# Nanobody substitutions against UPF0291 protein EIZ39_21230

The target is UPF0291 protein EIZ39_21230, from Bacillota.

Target sequence: MVTPEKIERINELARKSKSTGLTPAEKKEQDALRQEYIQAVRMSLKANLDSLKIVDEEGNVLKEYGENKLKKDVH

Starting nanobody, numbered sequentially along its chain: QVQLAETGGGLVQPGGARTLSCAASESVLSMFAIGWYRQAPGKPRELVAEIGAGDIKLYGDSLKGRFTISRDNAANTVNLQMNNLAPEDTALYYCNAVTISRGGFVHYWGQGTQVTVSS

Computed backbone of the complex, before any changes:
């Protein structure tokens, strides 16, 4: 379950990533927290979506949903 | 209780640009997510863009990369930069904030700001 404390930690890791960088352990923690957050995002939406693209702060695609998603995953 | 106030709407020519701003009564950095939905007459409400933890962003696929969301922590606002506007972008744009509470997600909505793209 995503909590206010986890949101704060994700924000902290993002700031540190832009300044001193992350250790390997912190990067692993960031990836795990991001994955948890992204899964929760789908449950929070108030729109019926045919497709959805989730990107990080640099614009890299983290997750993609859509009517052709199943074809893409089979590939 | 989160209160949201949208600004920046209005009439714009096709091909033009506009920035919408959403001011929040609570810290935008502490929310689960905050962003923009829109609803055109006769159409269902759709996600435009949303920014959340760690500046992770969501965009609706229909935007074709023309819109960019950002968070201004010092001003406590979330901004939507809209470029190359077309008549199909005409809609009421709502700021939406999501918080975590017991029992799940709680949504707060602004009153909406109208963007009208006309020749």
């Amino acid at each position: 379950m995503v909590t206010p404390e986890k949101i704060e930690r994700i924000n902290e890791l993002a700031r540190k990533s832009k300044s001193t960088g992350l250790t390997p352990a912190e990067k692993k923690e960031q990836d795990a927290l991001r994955q948890e957050y992204i899964q929760a995002v789908r449950m929070s939406l108030k729109a019926n979506l045919d497709s959805l693209k989730i990107v990080d702060e640099e614009g890299n695609v983290l997750k993609e949903y859509g009517e052709n998603k199943l074809k893409k995953d089979v590939h | 209780q989160v209160q949201l106030a949208e600004t920046g709407g209005g009439l714009v020519q096709p091909g033009g640009a506009r920035t919408l701003s959403c001011a929040a009564s609570e810290s935008v950095l502490s929310m689960f997510a905050i962003g923009w939905y829109r609803q055109a007459p006769g159409k269902p409400r759709e996600l435009v863009a949303e920014i959340g933890a760690g500046d992770i962003k969501l965009y609706g696929d229909s935007l074709k990369g023309r819109f960019t969301i950002s968070r201004d922590n010092a001003a406590n606002t979330v901004n939507l930069q809209m470029n190359n506007l077309a008549p199909e972008d005409t809609a009421l744009y709502y700021c939406n904030a999501v918080t975590i509470s017991r029992g799940g997600f709680v949504h707060y909505w602004g009153q909406g700001t109208q963007v009208t793209v006309s020749s």

All structures and binding outcomes here are a model's in silico predictions, not measurements.

## Alanine 53 to valine

What happens when alanine 53, in the binder's CDR2, becomes valine?

Result: Computed binding goes down sharply. Ala53 rests against target Ile10 and Tyr37, and its backbone hydrogen-bonds to that tyrosine. The mutant has no reliable bound structure, which suggests that a branched side chain does not fit.

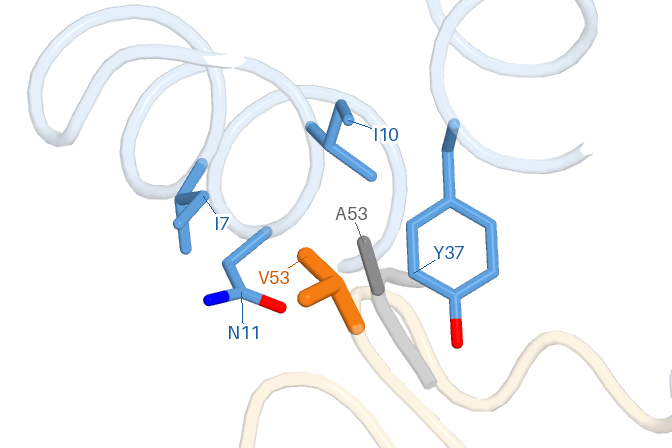
Alanine 53 to valine, with the old side chain gray, the new one orange, and target Ile7, Ile10, Asn11 and Tyr37 blue. Here and below, any dashes link polar atoms that lie close in one sampled model; the description keeps to bonds found in a majority of the models.

## Glycine 54 to lysine

How does changing the neighboring glycine 54 to lysine affect the design?

Result: The mutant greatly underperforms in silico. Gly54 makes a backbone hydrogen bond to target Asn11. With lysine, the binder cannot be placed confidently, perhaps because the long side chain obstructs this close approach.

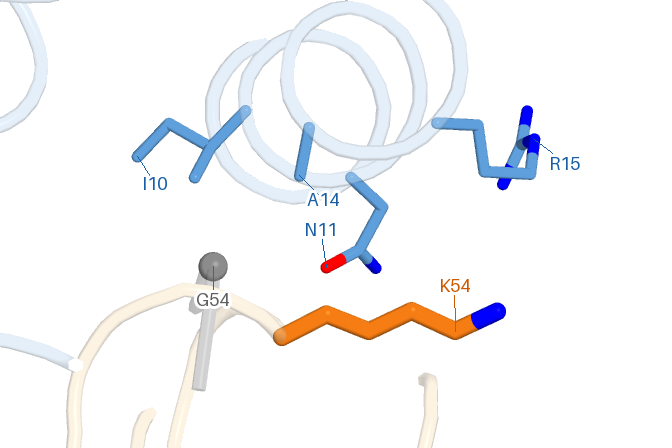
Glycine 54 to lysine, beside target Ile10, Asn11, Ala14 and Arg15.

## Alanine 53 to isoleucine

What about alanine 53 to isoleucine?

Result: Computed binding falls steeply, and no dependable complex emerges. Like valine, isoleucine is hydrophobic but probably too bulky for the space alanine fills against target Ile10 and Tyr37.

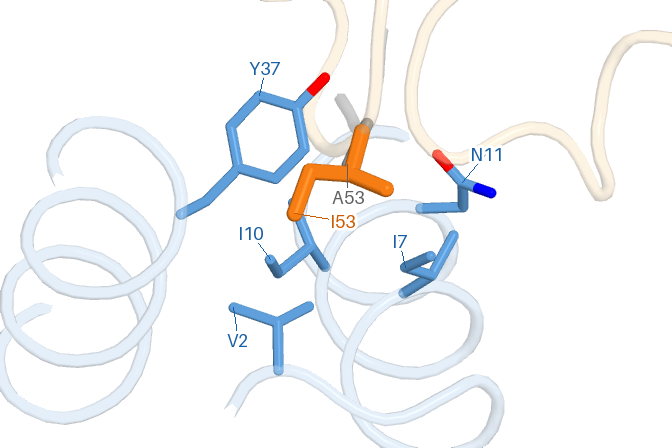
Alanine 53 to isoleucine, overlaid on the earlier pose, with target residues including Ile10 and Tyr37.

## Leucine 58 to isoleucine

Does changing CDR2 leucine 58 to isoleucine matter?

Result: Computed binding goes up, and this mutant becomes the template, the design that receives subsequent substitutions. Both side chains lie against hydrophobic target Val41, Leu52 and Ile54. The unchanged partners do not explain the gain, though isoleucine's branching may fit them better.

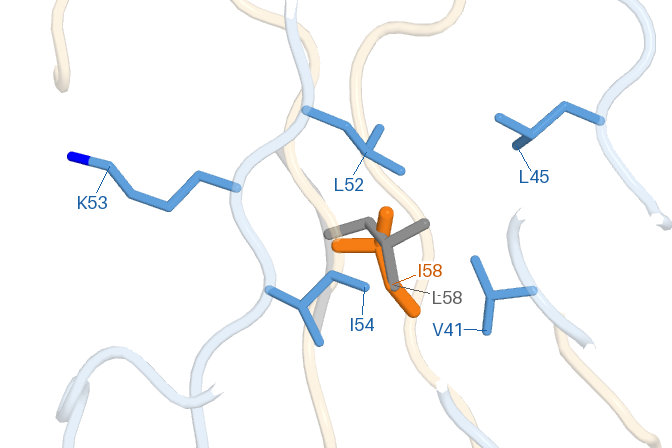
Leucine 58 to isoleucine, among target Val41, Leu45, Leu52, Lys53 and Ile54.

## Phenylalanine 32 to tryptophan

How does the template respond to phenylalanine 32 to tryptophan, in CDR1?

Result: The mutant underperforms in silico by a wide margin. Phe32 contacts target Val2, Ile7, Tyr37, Ala40, Val41 and Ser44. Tryptophan keeps the backbone hydrogen bond to target Tyr37 but loses Val2 and Ser44. Binder Leu29 also loses its hydrogen bond to target Asn11, while binder Ile100 and Phe105 part from target Val2 and Ala40, respectively. The larger ring seems to displace its neighbors.

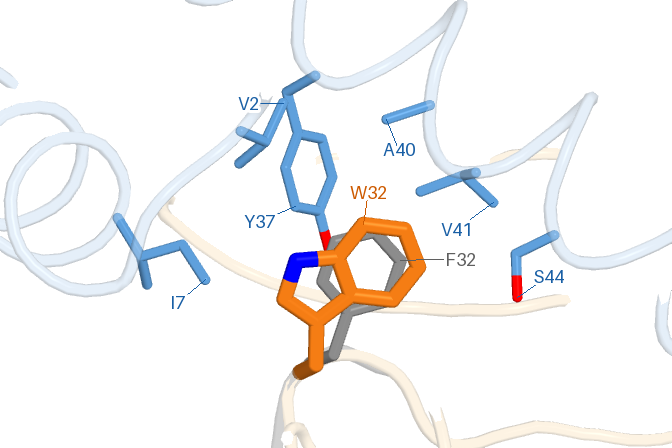
Phenylalanine 32 to tryptophan, with the old binder overlaid on the new pose beside target Val2, Ile7, Tyr37, Ala40, Val41 and Ser44.

## Valine 98 to glutamine

What follows from valine 98 to glutamine, in CDR3?

Result: Computed binding goes down. Valine only grazes target Ser44, whereas glutamine hydrogen-bonds to it, and binder Leu47 gains contact with target Leu45. However, the binder's framework Tyr37 loses its hydrogen bond to the target Lys46 backbone and its packing against Lys46 and Ala47. Those losses may outweigh the new bond.

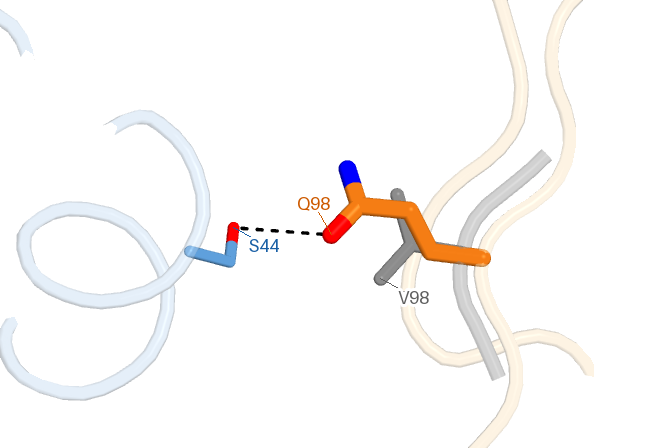
Valine 98 to glutamine, next to target Ser44.

## Phenylalanine 105 to isoleucine

What is the effect of phenylalanine 105 to isoleucine, also in CDR3?

Result: This mutant underperforms the template in silico. The ring spans target Ala40, Met43 and Ser44, but isoleucine reaches only Ser44, apparently covering too little of the helix. Binder Lys57 gains packing with target Val55, while binder Tyr37 loses packing with target Lys46.

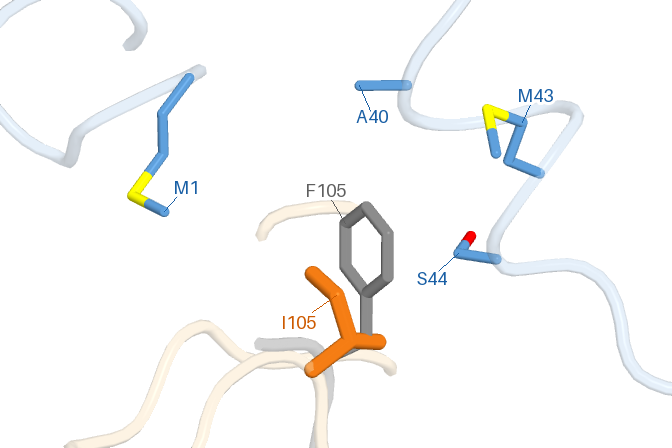
Phenylalanine 105 to isoleucine, with target Met1, Ala40, Met43 and Ser44.

## Glycine 54 to isoleucine

How does glycine 54 to isoleucine fare in CDR2?

Result: Computed binding drops heavily. Isoleucine meets target Ile10 and Tyr37, but the backbone hydrogen bonds from binder positions 54 and 29 to target Asn11 disappear. Binder Phe32 loses target Ile7, binder Leu47 trades target Leu49 for Leu45, and binder Asp55 gains a backbone bond with target Glu57. Making room for the side chain appears to shift the interface at a net cost.

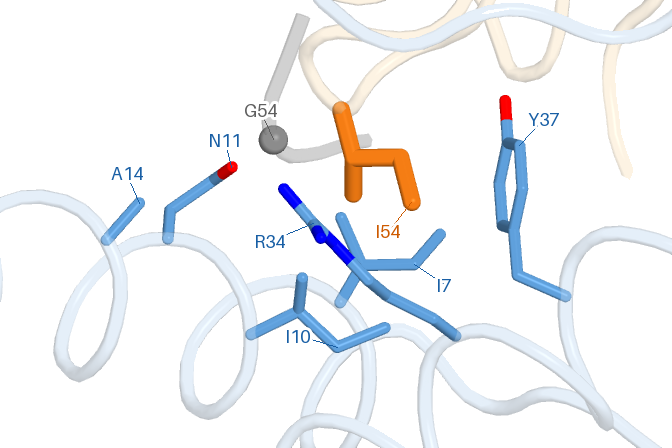
Glycine 54 to isoleucine, among target Ile7, Ile10, Asn11, Ala14, Arg34 and Tyr37.

## Aspartate 55 to glycine

What does aspartate 55 to glycine do in the same loop?

Result: The mutant outperforms in silico and becomes the template, keeping Ile58. Although Asp55 forms a salt bridge with target Lys18 in the starting design, in the Ile58 design it presses against the similarly negative target Glu57 without that bridge. Glycine only brushes target Val55, Asp56 and Glu57, and binder Lys57 gains packing against Val55. Relief of charge repulsion is a likely explanation.

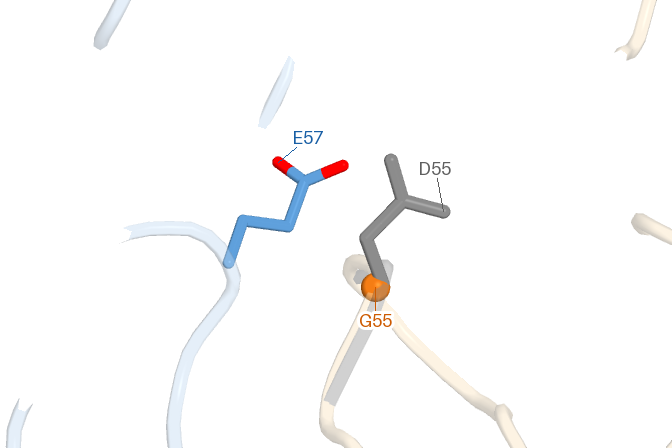
Aspartate 55 to glycine, beside target Glu57.

## Glycine 52 to lysine

How does this template take glycine 52 to lysine, in CDR2?

Result: Computed binding goes far down. Gly52 makes only faint contact with target Tyr37, yet the mutant has no credible docking position. Light contact need not mean spare room for a long, charged side chain.

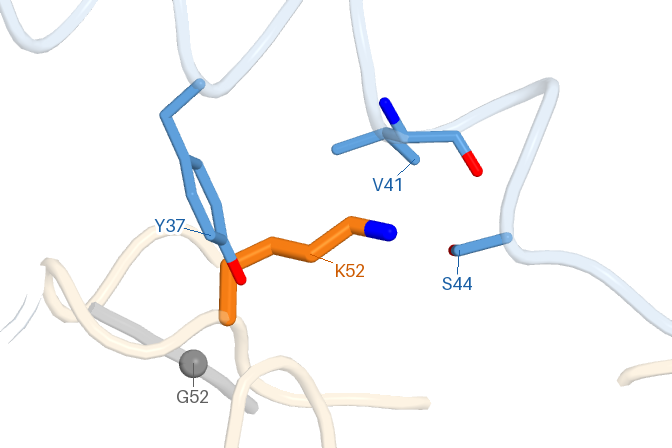
Glycine 52 to lysine, overlaid on the earlier pose with target Tyr37, Val41 and Ser44.

## Glycine 54 to serine

And glycine 54 to serine, a small polar residue?

Result: The mutant underperforms severely in silico. Glycine's backbone bonds to target Asn11, whereas serine yields no trustworthy complex. Since even this small addition is costly, the loop may need glycine's backbone flexibility as well as its size.

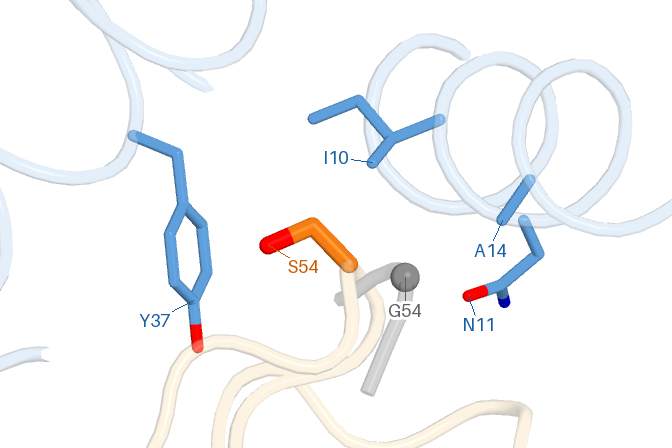
Glycine 54 to serine, overlaid on the earlier pose with target Ile10, Asn11, Ala14 and Tyr37.

## Phenylalanine 105 to tyrosine

What comes of phenylalanine 105 to tyrosine, which adds a hydroxyl to the CDR3 ring?

Result: Computed binding holds about level, and the template keeps phenylalanine. Tyrosine exchanges target Met43 and Ser44 for Met1 and Ala40, and hydrogen-bonds to the target Val2 backbone. Binder Arg45 gains packing with target Lys46, but binder Phe32 loses target Ile7 and Ser44, and binder Ile100 loses target Val2. Gains and losses seem to cancel.

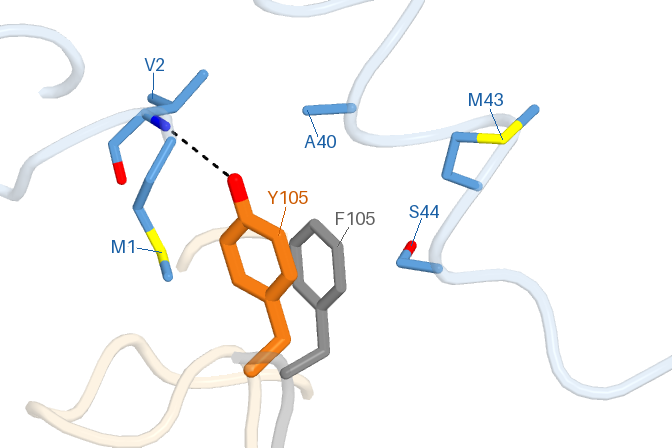
Phenylalanine 105 to tyrosine, with target Met1, Val2, Ala40, Met43 and Ser44.

## Isoleucine 56 to aspartate

What happens with isoleucine 56 to aspartate, in CDR2?

Result: Computed binding plunges, leaving no reliable bound arrangement. Ile56 nestles against target Arg34, Tyr37 and Leu62. Aspartate could in principle pair with the arginine, but it probably sacrifices nonpolar packing and is costly to bury.

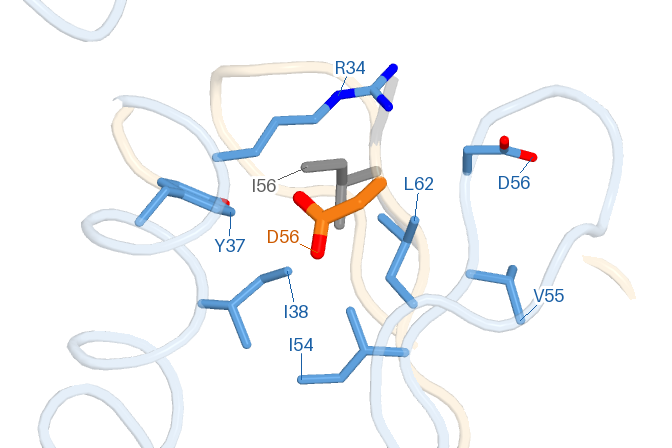
Isoleucine 56 to aspartate, overlaid on the earlier pose, with target residues including Arg34, Tyr37 and Leu62.

## Glycine 54 to arginine

Where does glycine 54 to arginine leave the design?

Result: It underperforms markedly in silico. No convincing complex replaces the one in which Gly54 bonds to target Asn11. Charged, polar and hydrophobic replacements all fare poorly here, pointing to a constraint of space or backbone shape.

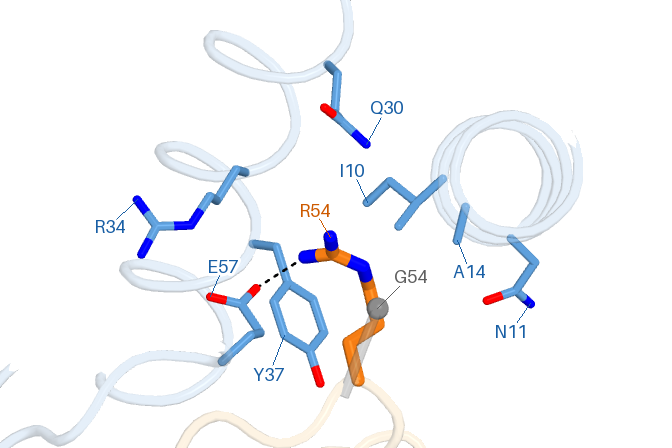
Glycine 54 to arginine, with target residues including Ile10, Asn11, Arg34, Tyr37 and Glu57.

## Isoleucine 100 to leucine

Does isoleucine 100 to leucine, in CDR3, make a difference?

Result: Computed binding is essentially unchanged, so the template retains isoleucine. Packing moves from target Val2 and Thr3 to Thr3 and Pro4. Binder Leu29 loses its hydrogen bond to target Asn11, and binder Phe32 loses target Ser44. The target's N-terminal stretch seems to accept either side chain.

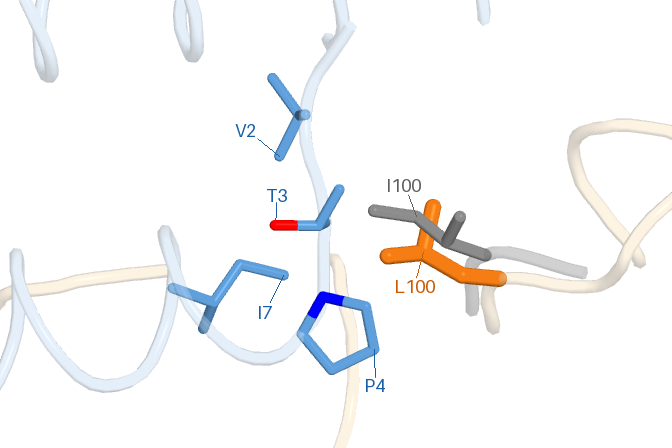
Isoleucine 100 to leucine, beside target Val2, Thr3, Pro4 and Ile7.

## Glycine 52 to aspartate

How does CDR2 respond to glycine 52 to aspartate?

Result: Computed binding goes down steeply. Glycine skims target Tyr37, while the mutant cannot be positioned with confidence. Lysine behaves likewise, so crowding or charge burial is a likelier cause than the sign of the charge.

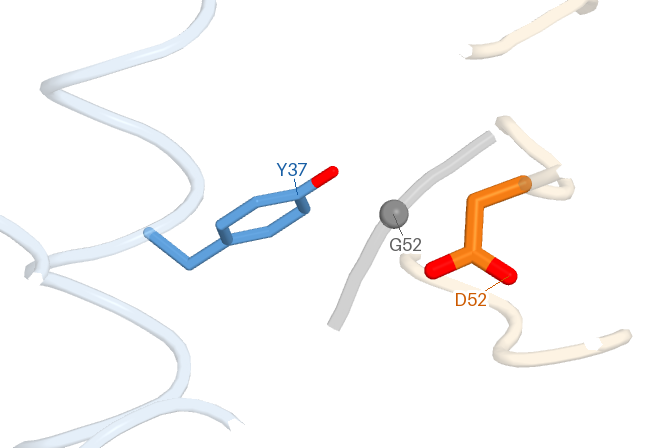
Glycine 52 to aspartate, next to target Tyr37.

## Which design comes out ahead?

The best design carries leucine 58 to isoleucine and aspartate 55 to glycine. It far outperforms the starting nanobody in silico, and its interface is predicted with confidence.

Final sequence: QVQLAETGGGLVQPGGARTLSCAASESVLSMFAIGWYRQAPGKPRELVAEIGAGGIKIYGDSLKGRFTISRDNAANTVNLQMNNLAPEDTALYYCNAVTISRGGFVHYWGQGTQVTVSS

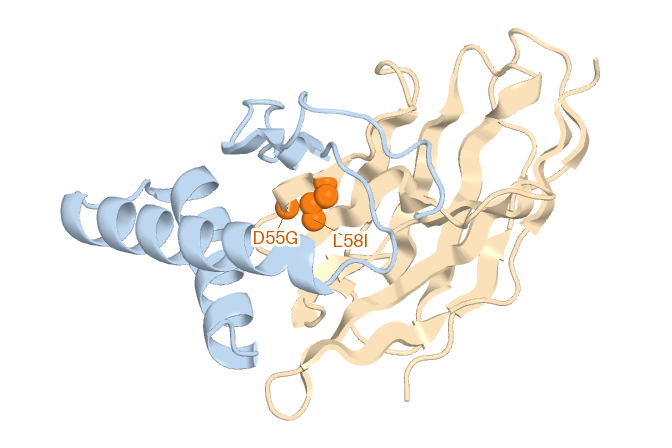
The final complex, with the target pale blue, the binder pale orange, and the substituted positions 55 and 58 as orange spheres.

## What does this target want from a binder?

The predictions favor a compact CDR2 against the helical surface around target Ile10, Asn11 and Tyr37, with binder Gly52, Ala53 and Gly54 kept small. They favor glycine over aspartate at binder position 55, near target Glu57. Binder Ile56 and Ile58 supply hydrophobic packing, while the backbones of binder Lys57 and Tyr59 pair with the target strand at Val55 and Lys53.

Elsewhere on the binder, the predictions favor phenylalanine at 32, an aromatic ring at 105, and either isoleucine or leucine at 100. Binder Tyr37, His107 and Trp109 gather around target Lys46, with binder Leu47 covering target Leu45 and Leu49.

The models argue against larger residues at binder positions 52 to 54, tryptophan at 32, aspartate at 56, glutamine at 98 and isoleucine at 105. A new contact is not expected to help if making it disturbs the rest of the interface.